User: The target is the THIF-type NAD/FAD binding fold domain-containing protein from Bacteria, and the binder is an 82-residue minibinder. Structures and binding effects alike are computed here; nothing has been measured.
Target sequence: MRVIPYQQKLTSQNIMEIIKDYDIIVDGCDNFPTRYLVNDACVLAKKPNVHGSIFQFEGQATVFYPGKGPCYRCLYPEPPPADMAPSCQEAGVLGVLPGLIGVIQALETIKLILGKGDSLVGKLICFNTLGMEINTLKLKADPACPMCGEKPTIHSLIDYEEFCSLRAAAHAA
Starting binder, the first template: GSSSPRKFIFRNPRTGSTIILEILDDGTAFVSVEADDDDDDEDDVLIELAAAIIAARVFNGGDAVIFINAEEFREVLRRRRQ

Computed backbone of the complex, before any changes:
Amino acid sequence: MRVIPYQQKLTSQNIMEIIKDYDIIVDGCDNFPTRYLVNDACVLAKKPNVHGSIFQFEGQATVFYPGKGPCYRCLYPEPPPADMAPSCQEAGVLGVLPGLIGVIQALETIKLILGKGDSLVGKLICFNTLGMEINTLKLKADPACPMCGEKPTIHSLIDYEEFCSLRAAAHAA
Amino acid sequence: GSSSPRKFIFRNPRTGSTIILEILDDGTAFVSVEADDDDDDEDDVLIELAAAIIAARVFNGGDAVIFINAEEFREVLRRRRQ
């Protein structure tokens, strides 16, 4: 077991040192700076990112595996506008919804550990909890992706708070 | 804010296998396994791992980044096959 410094927020300055001791990252964060930070760190470290997110009553899950399929930036090269309007009441009431997506992330993690089964690499599970509908979408790696594409323009970690703030401001204009 | 990580211990009383989940104040989490001995008859450590991942997702209100040392788990599984 490695000693983890107390209060150390996950940042561009520490994630590459932290990630060295681990093989699989499960990303269920609820903010875009962390989501892009984790994506880019996993691409640079060449380690799988088991992604799961909840937005209101919808959940999504996939595996971003460097070299085997898309990364998060293949789908979302820039963050959405700052005024995303989810209802916080609905998200706060259903605290078990992250657990539902967490079950999928756990299964994907186990499949990666075992080297068995078909992973969600190249697929996106979309779970609509209001209708209890599950859909699977196909995902493709983007050859033009700035992070994991054929000619990437991002070669190191950046300031993700600034990155997400500047893009949000540009969209609001 | 809190100055130390919260620990959650998932222990299998039949095998002695222990899964440790540590959660920092910002929702960053780490999952590891402590293997006390070579127990070839036990292979439910993956169920305990799944429980730890689900707990991290639920306890953090949906805000978690979880780091997993997969090789520790693979080593436990390899000992079972010997």
The first candidate carries two mutations in the binder: serine 3 to alanine, in a loop, and alanine 50 to leucine, on helix 1. How does it fare?

Advisor: Predicted binding is reduced, so the template stays. Ser3 packs against the target's Tyr6, whereas Ala3 only brushes Gln7. Leu50 settles firmly on the target's Ala106 and Ile110, which Ala50 just grazes. The contacts don't explain why that extra packing fails to help.

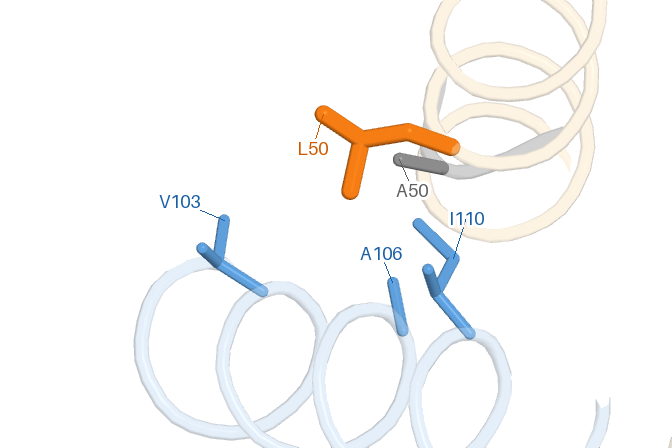
Alanine 50 to leucine on the binder, with the old side chain gray, the new one orange and the target's Val103, Ala106 and Ile110 blue. Each close-up shows one of several predicted models, with close polar atoms joined by dashes; some don't hold up in repeat predictions, and the text doesn't count them.

User: Next, glutamate 22 to aspartate on strand 2, with phenylalanine 73 to asparagine on helix 2?

Advisor: The calculation strongly disfavors this pair. Glu22 packs on the target's Met1, and the shorter Asp22 has no lasting contact. Phe73 packs on the target's Ile113, which Asn73 hardly meets. Nearby, the binder's Arg74 loses a hydrogen bond to the backbone of Leu112. A polar side chain facing greasy Ile113 is a plausible part of the problem, though the two mutations aren't separated.

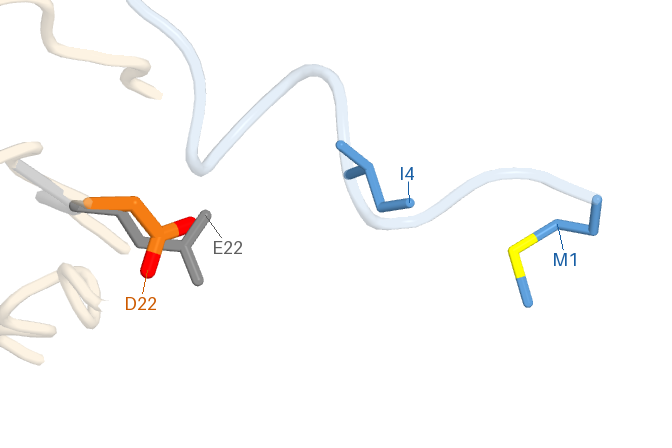
Glutamate 22 to aspartate on the binder, shown with the target's Met1 and Ile4.

User: What about phenylalanine 67 to glutamate on strand 4, plus phenylalanine 73 to tryptophan on helix 2?

Advisor: Predicted binding is greatly reduced, and the model can't place this candidate reliably, so there are no new contacts to read. In the template, Phe67 is surrounded by the target's Leu10, Ile15, Ile18, Ile19, Tyr22 and Ile25, while Phe73 rests on Ile113. Putting a negative charge among so many hydrophobic residues probably costs a great deal, but the tryptophan may contribute too.

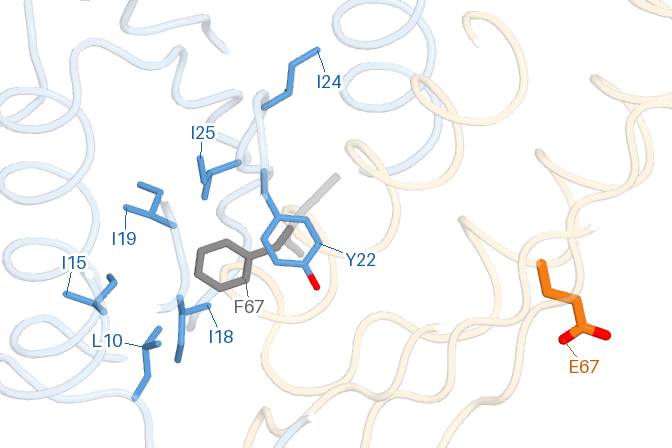
Phenylalanine 67 to glutamate on the binder, laid onto the earlier design's pose, with the target's Leu10, Ile15, Ile18, Ile19, Tyr22, Ile24 and Ile25.

User: Glutamate 22 to lysine on strand 2, together with alanine 50 to serine on helix 1?

Advisor: Disfavored by the calculation. Lys22 gives up Glu22's packing on the target's Met1 for a faint touch on Ile4. Ser50 keeps the same light contacts with Ala106 and Ile110 that Ala50 has. The lost Met1 contact may matter, but the binder also gains packing elsewhere, from Pro5 to Tyr6 and from Thr28 to Leu10, so the cause remains unclear.

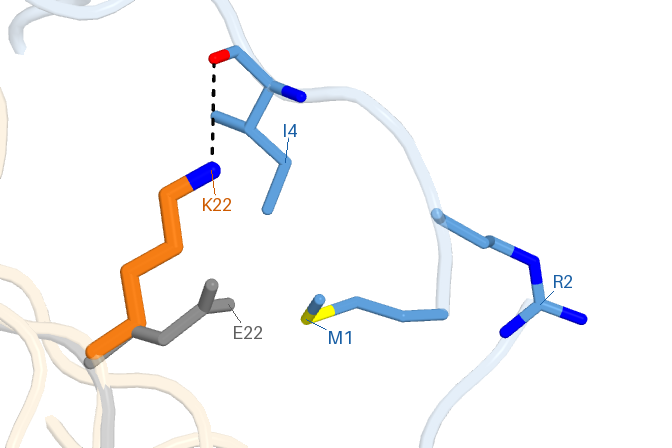
Glutamate 22 to lysine on the binder, shown with the target's Met1, Arg2 and Ile4.

User: Now arginine 57 to tryptophan on helix 1, and alanine 70 to asparagine at the start of helix 2?

Advisor: Predicted binding falls sharply, even though contacts increase. Arg57 packs on the target's Gly28, Pro98 and Gly102 and hydrogen-bonds to Gln105 and to the backbone of Gly28. Trp57 keeps the Gln105 bond, loses the one to Gly28, and spreads further, over Gly52, Ile54 and Ile101. Asn70 retains its backbone hydrogen bond to Asp23 and adds packing on Ile113. The contact changes alone don't account for so large a drop.

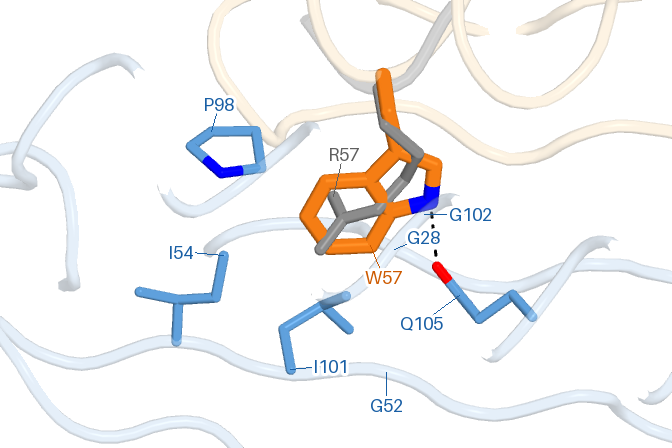
Arginine 57 to tryptophan on the binder, shown with the target's Gly28, Gly52, Ile54, Pro98, Ile101, Gly102 and Gln105.

User: Serine 2 to threonine in the N-terminal loop, with isoleucine 53 to aspartate on helix 1?

Advisor: This candidate is heavily disfavored, again without a dependable predicted pose. Ser2 has no stable contact with the target to lose. Ile53 packs on the target's Ala106 and Thr109, and a charged aspartate is likely a poor substitute for a greasy side chain there.

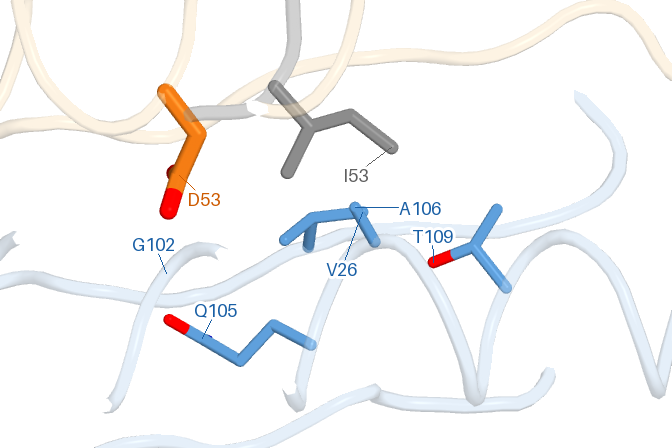
Isoleucine 53 to aspartate on the binder, shown with the target's Val26, Gly102, Gln105, Ala106 and Thr109.

User: Valine 45 to isoleucine on helix 1, and valine 65 to threonine on strand 4?

Advisor: Predicted binding is improved, and both mutations enter the template. Residue 45 has no steady target contact before or after. Thr65 packs on the target's Leu10 and Val38 just as Val65 does, perhaps because the two side chains are similar in size. Arg57 loses its hydrogen bond to the backbone of Gly28, so the listed contacts don't explain the gain.

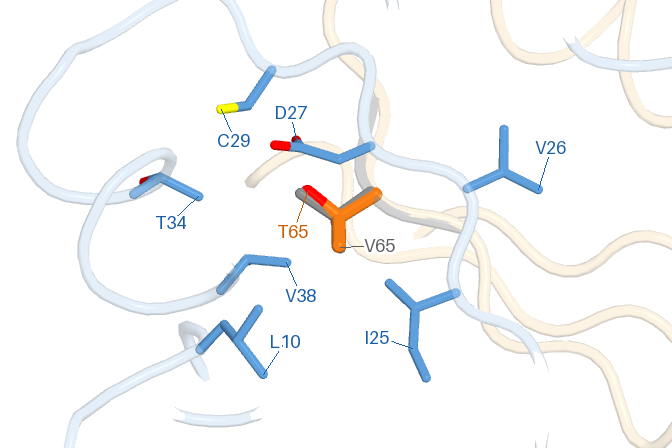
Valine 65 to threonine on the binder, shown with the target's Leu10, Ile25, Val26, Asp27, Cys29, Thr34 and Val38.

User: On that template, lysine 7 to arginine on strand 1, and asparagine 69 to proline in the loop before helix 2?

Advisor: Favored by the calculation, so both are carried forward. Residue 7 stays clear of the target either way. Asn69 hydrogen-bonds to the backbone of the target's Asp21; Pro69 gives that up and packs on Tyr22 instead. Its neighbors also gain packing, Ile68 on Val26 and Ala70 on Ile113. The added nonpolar contact may outweigh the lost hydrogen bond, though lysine 7 to arginine isn't tested apart.

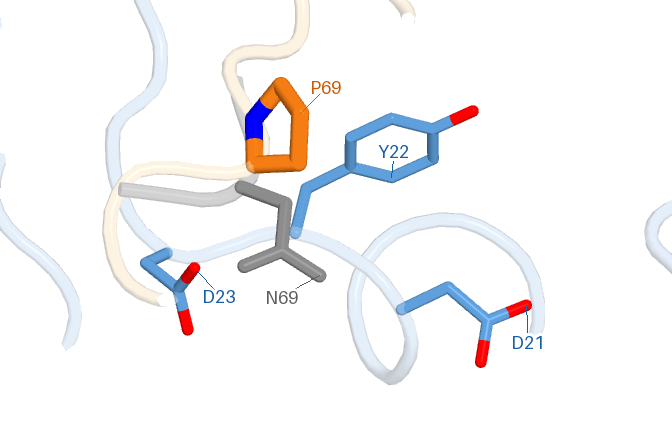
Asparagine 69 to proline on the binder, shown with the target's Asp21, Tyr22 and Asp23.

User: Two mutations on helix 2: arginine 74 to isoleucine and leucine 77 to alanine?

Advisor: Predicted binding is reduced. Arg74 packs on the target's Ile113 and hydrogen-bonds to the backbone of Leu112 and Ile113; Ile74 keeps only the packing. Ala77 does pack on Leu114, which Leu77 scarcely reaches, but the binder's Leu46 loses Ile110. Losing the arginine's hydrogen bonds is a reasonable suspect, not an isolated cause.

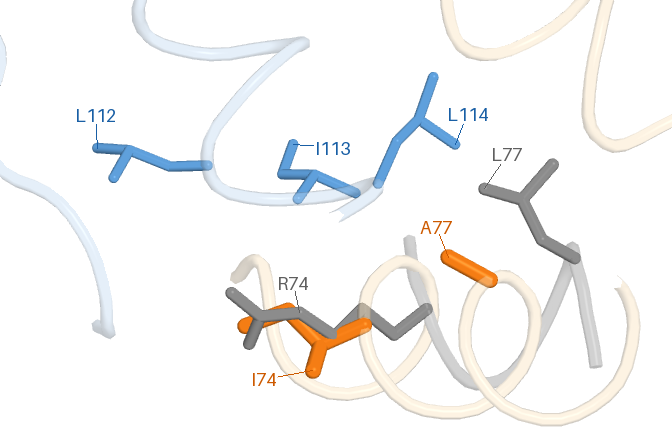
Arginine 74 to isoleucine and leucine 77 to alanine on the binder, shown with the target's Leu112, Ile113 and Leu114.

User: Two conservative-looking mutations: isoleucine 53 to valine on helix 1, and phenylalanine 67 to tyrosine on strand 4?

Advisor: Together they cut predicted binding severely. Ile53 now packs on the target's Val26, Ala106 and Thr109, but the smaller Val53 holds only Ala106. Tyr67 keeps Leu10, Ile19, Tyr22 and Ile25 and loses Ile18. Tyrosine's added hydroxyl may sit badly in such greasy surroundings, and the shortened residue 53 could add to the loss.

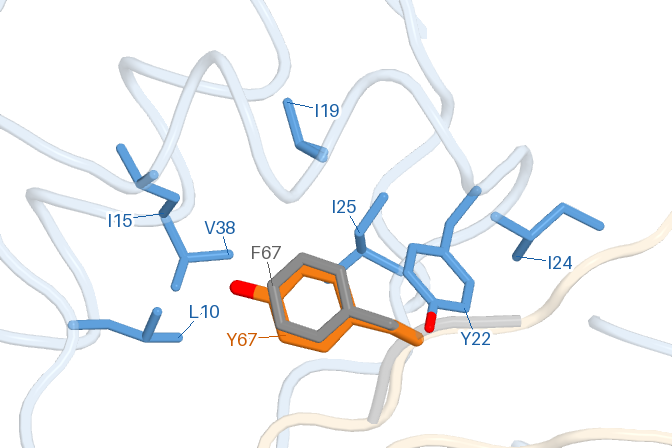
Phenylalanine 67 to tyrosine on the binder, shown with the target's Leu10, Ile15, Ile19, Tyr22, Ile24, Ile25 and Val38.

User: Neighboring residues on strand 4: phenylalanine 67 to histidine and isoleucine 68 to serine?

Advisor: Strongly disfavored, with no trustworthy pose for the candidate. The template's Phe67 fills its hydrophobic surroundings, while Ile68 packs on the target's Ile24, Val26 and Thr109 and pairs backbone to backbone with Asp23 and Ile24. Both replacements are more polar, which probably suits these greasy contacts poorly.

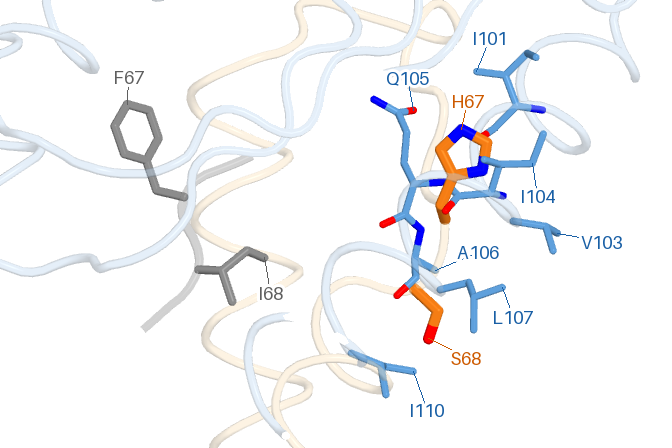
Phenylalanine 67 to histidine and isoleucine 68 to serine on the binder, laid onto the earlier design's pose, with the target's Ile101, Val103, Ile104, Gln105, Ala106, Leu107 and Ile110.

User: Leucine 24 to phenylalanine on strand 2, and phenylalanine 67 to methionine on strand 4?

Advisor: Predicted binding is essentially unchanged, and the template is kept. Met67 holds every target residue that Phe67 packs on: Leu10, Ile18, Ile19, Tyr22 and Ile25. Phe24 trades Leu24's contact with Tyr6 for Ile4 and Gln7. Methionine is large and nonpolar too, which may be why it is tolerated.

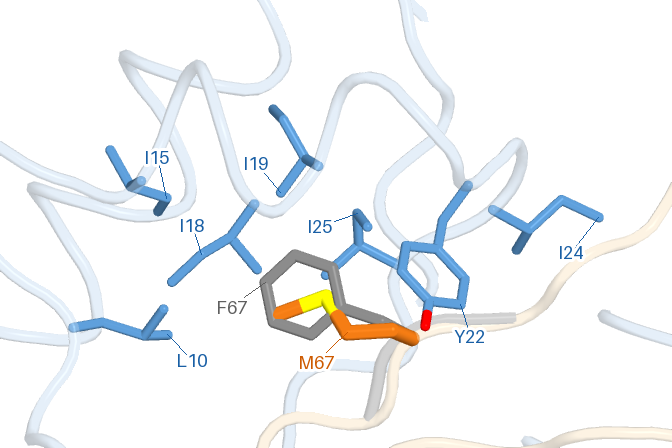
Phenylalanine 67 to methionine on the binder, shown with the target's Leu10, Ile15, Ile18, Ile19, Tyr22, Ile24 and Ile25.

User: Asparagine 12 to isoleucine on strand 1, with alanine 64 to valine on strand 4?

Advisor: Predicted binding improves, and the template takes on both mutations. Residue 12 has no steady contact with the target in either form. Val64 preserves the backbone pairing with the target's Gly28 and Cys29, and the adjacent Asp63 gains packing on Cys29. That small gain may help, but the contacts can't say which mutation matters.

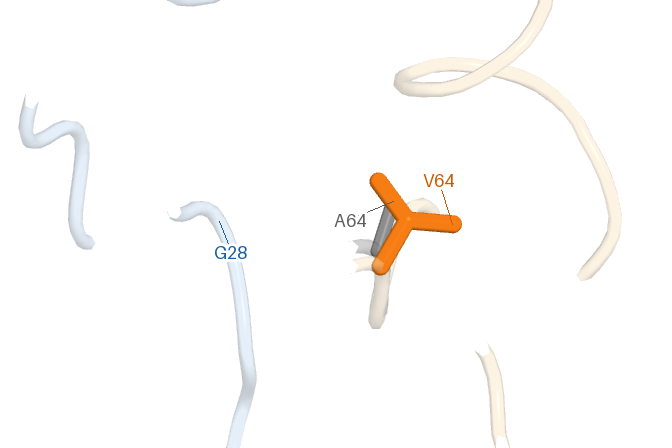
Alanine 64 to valine on the binder, shown with the target's Gly28.

User: Phenylalanine 30 to tyrosine on strand 3, and leucine 46 to valine on helix 1?

Advisor: The calculation disfavors them. Tyr30 still packs on the target's Ile18 and Tyr22 but swaps Tyr6 for Ile4. The smaller Val46 keeps Ile110 and loses Leu114. Less hydrophobic reach at residue 46 is one likely contributor, with the share of each mutation unresolved.

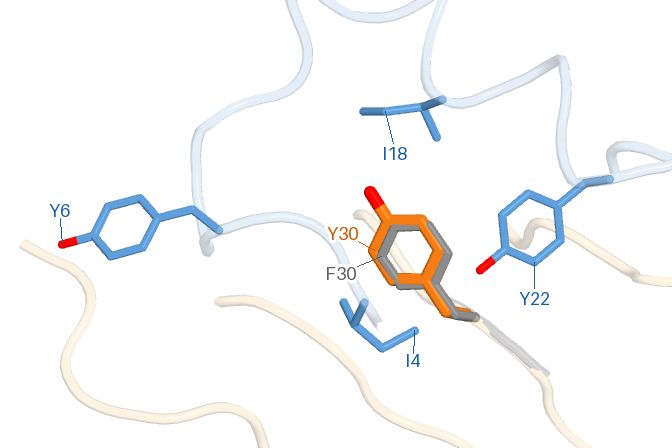
Phenylalanine 30 to tyrosine on the binder, shown with the target's Ile4, Tyr6, Ile18 and Tyr22.

User: Two loop mutations, serine 3 to isoleucine and aspartate 26 to asparagine?

Advisor: No real change in predicted binding, so neither is adopted. Ile3 loses Ser3's slight touch on the target's Gln7. Asp26 packs on Lys9 and hydrogen-bonds to the backbone of Leu10; Asn26 still packs on Lys9, adds Gln8, and bonds to Gln8's backbone instead. One polar contact seems to stand in for another.

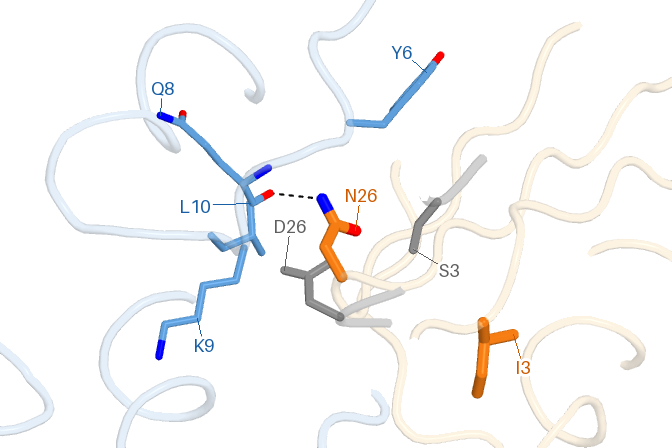
Aspartate 26 to asparagine and serine 3 to isoleucine on the binder, shown with the target's Tyr6, Gln8, Lys9 and Leu10.

User: Side by side on helix 1, arginine 57 to lysine and valine 58 to alanine?

Advisor: Predicted binding stays level, and the template stands. Lys57 keeps the hydrogen bond to the target's Gln105 and the packing on Pro98 and Gly102, but not on Gly28. Ala58 drops Val58's faint contacts with Gly95 and Gly99. Lysine, also long and positively charged, probably does much the same job as arginine.

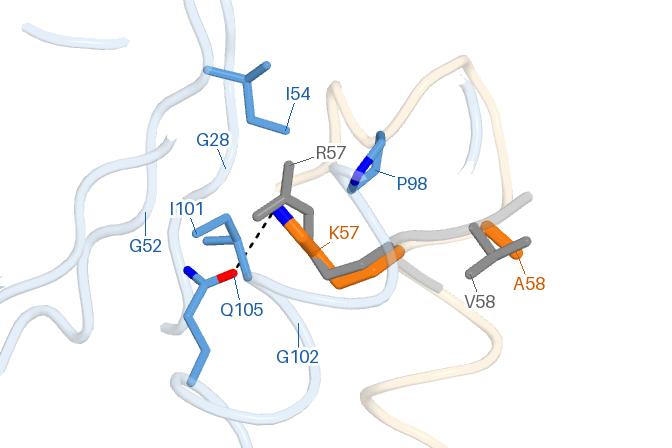
Arginine 57 to lysine and valine 58 to alanine on the binder, shown with the target's Gly28, Gly52, Ile54, Pro98, Ile101, Gly102 and Gln105.

User: Also on helix 1, isoleucine 53 to methionine and arginine 57 to phenylalanine?

Advisor: A large predicted loss. Met53 packs on the target's Ala106 and Thr109 as Ile53 does. Phe57 gives up the hydrogen bond to Gln105 and the packing on Gly28 and Pro98, meeting Val26, Gly102 and Gln105 instead. Contacts also slip elsewhere: the binder's Phe30 leaves Tyr6 and Ala70 leaves Ile113. The bulky aromatic may disturb the fit, but the pairing leaves that open.

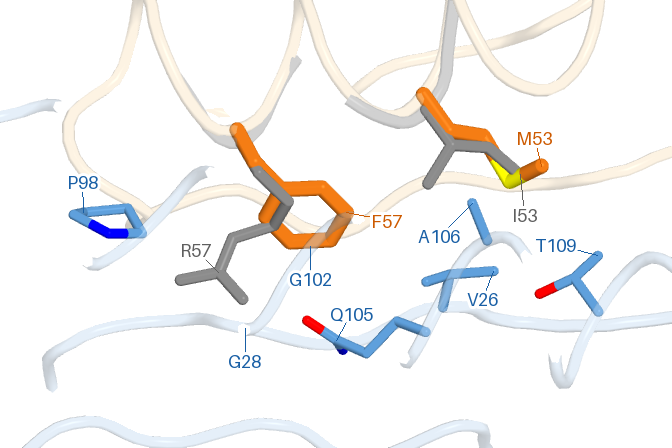
Arginine 57 to phenylalanine and isoleucine 53 to methionine on the binder, shown with the target's Val26, Gly28, Pro98, Gly102, Gln105, Ala106 and Thr109.

User: And serine 3 to isoleucine with arginine 57 to valine?

Advisor: Predicted binding holds steady, without an advance on the template. Ile3 still only skims the target's Gln7. Val57 packs on Pro98 and Gly102 while losing Gly28 and the hydrogen bond to Gln105. That bond therefore seems dispensable in the model, perhaps offset by small gains such as Ile54 packing on Ala106.

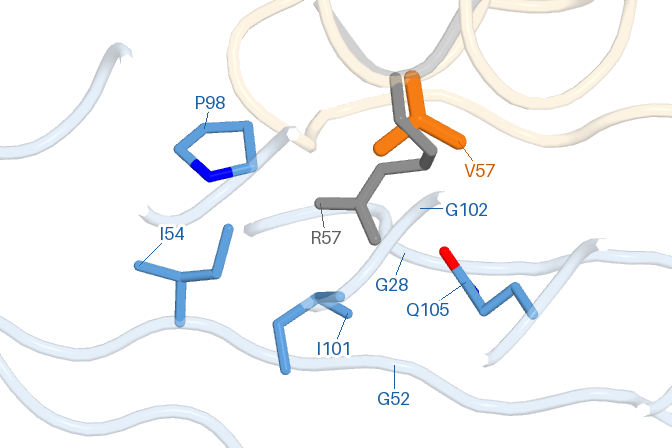
Arginine 57 to valine on the binder, shown with the target's Gly28, Gly52, Ile54, Pro98, Ile101, Gly102 and Gln105.

User: Which design comes out best overall?

Advisor: The template that gained asparagine 12 to isoleucine and alanine 64 to valine. It also carries valine 45 to isoleucine, valine 65 to threonine, lysine 7 to arginine and asparagine 69 to proline. Its predicted binding is far better than the starting design's, and its interface is modelled with confidence.
Best design: GSSSPRRFIFRIPRTGSTIILEILDDGTAFVSVEADDDDDDEDDILIELAAAIIAARVFNGGDVTIFIPAEEFREVLRRRRQ

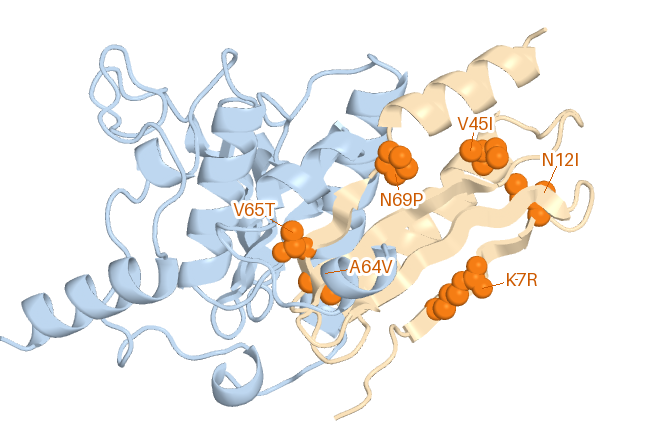
The whole final complex, with the target pale blue, the binder pale orange and the side chains that differ from the start shown as orange spheres.

User: So what does this target want from a binder?

Advisor: The predictions favor a large, nonpolar side chain at residue 67, facing the target's Leu10, Ile18, Ile19, Tyr22 and Ile25. Phenylalanine and methionine serve there, while the candidates with glutamate, histidine or tyrosine all fare much worse, each alongside a second mutation. Around it, strand 4 pairs with the target's backbone from Asp23 to Cys29. Valine at 64 and threonine at 65 appear in improved candidates, and Ile68 is best left greasy.

On helix 1, residue 53 calls for a nonpolar side chain against Ala106 and Thr109. Aspartate looks unsuitable, and valine may be too short; methionine keeps the contacts, but its own effect is unknown. Leu46 is worth keeping for Ile110 and Leu114. Residue 50 gives no reason to move away from alanine. Residue 57 is flexible: arginine, lysine and valine score alike, whereas both candidates with a bulky aromatic there lose heavily.

Toward helix 2, proline at 69 beside Tyr22 accompanies a gain. Phe73 and Arg74 seem worth keeping, one for packing on Ile113, the other for that plus hydrogen bonds to the backbone of Leu112 and Ile113. At loop residue 26, aspartate or asparagine will do. Above all, the predictions warn against placing charge or extra polarity in the greasy contacts at 53 and 67. Because every candidate pairs two mutations, these lessons about single positions remain provisional.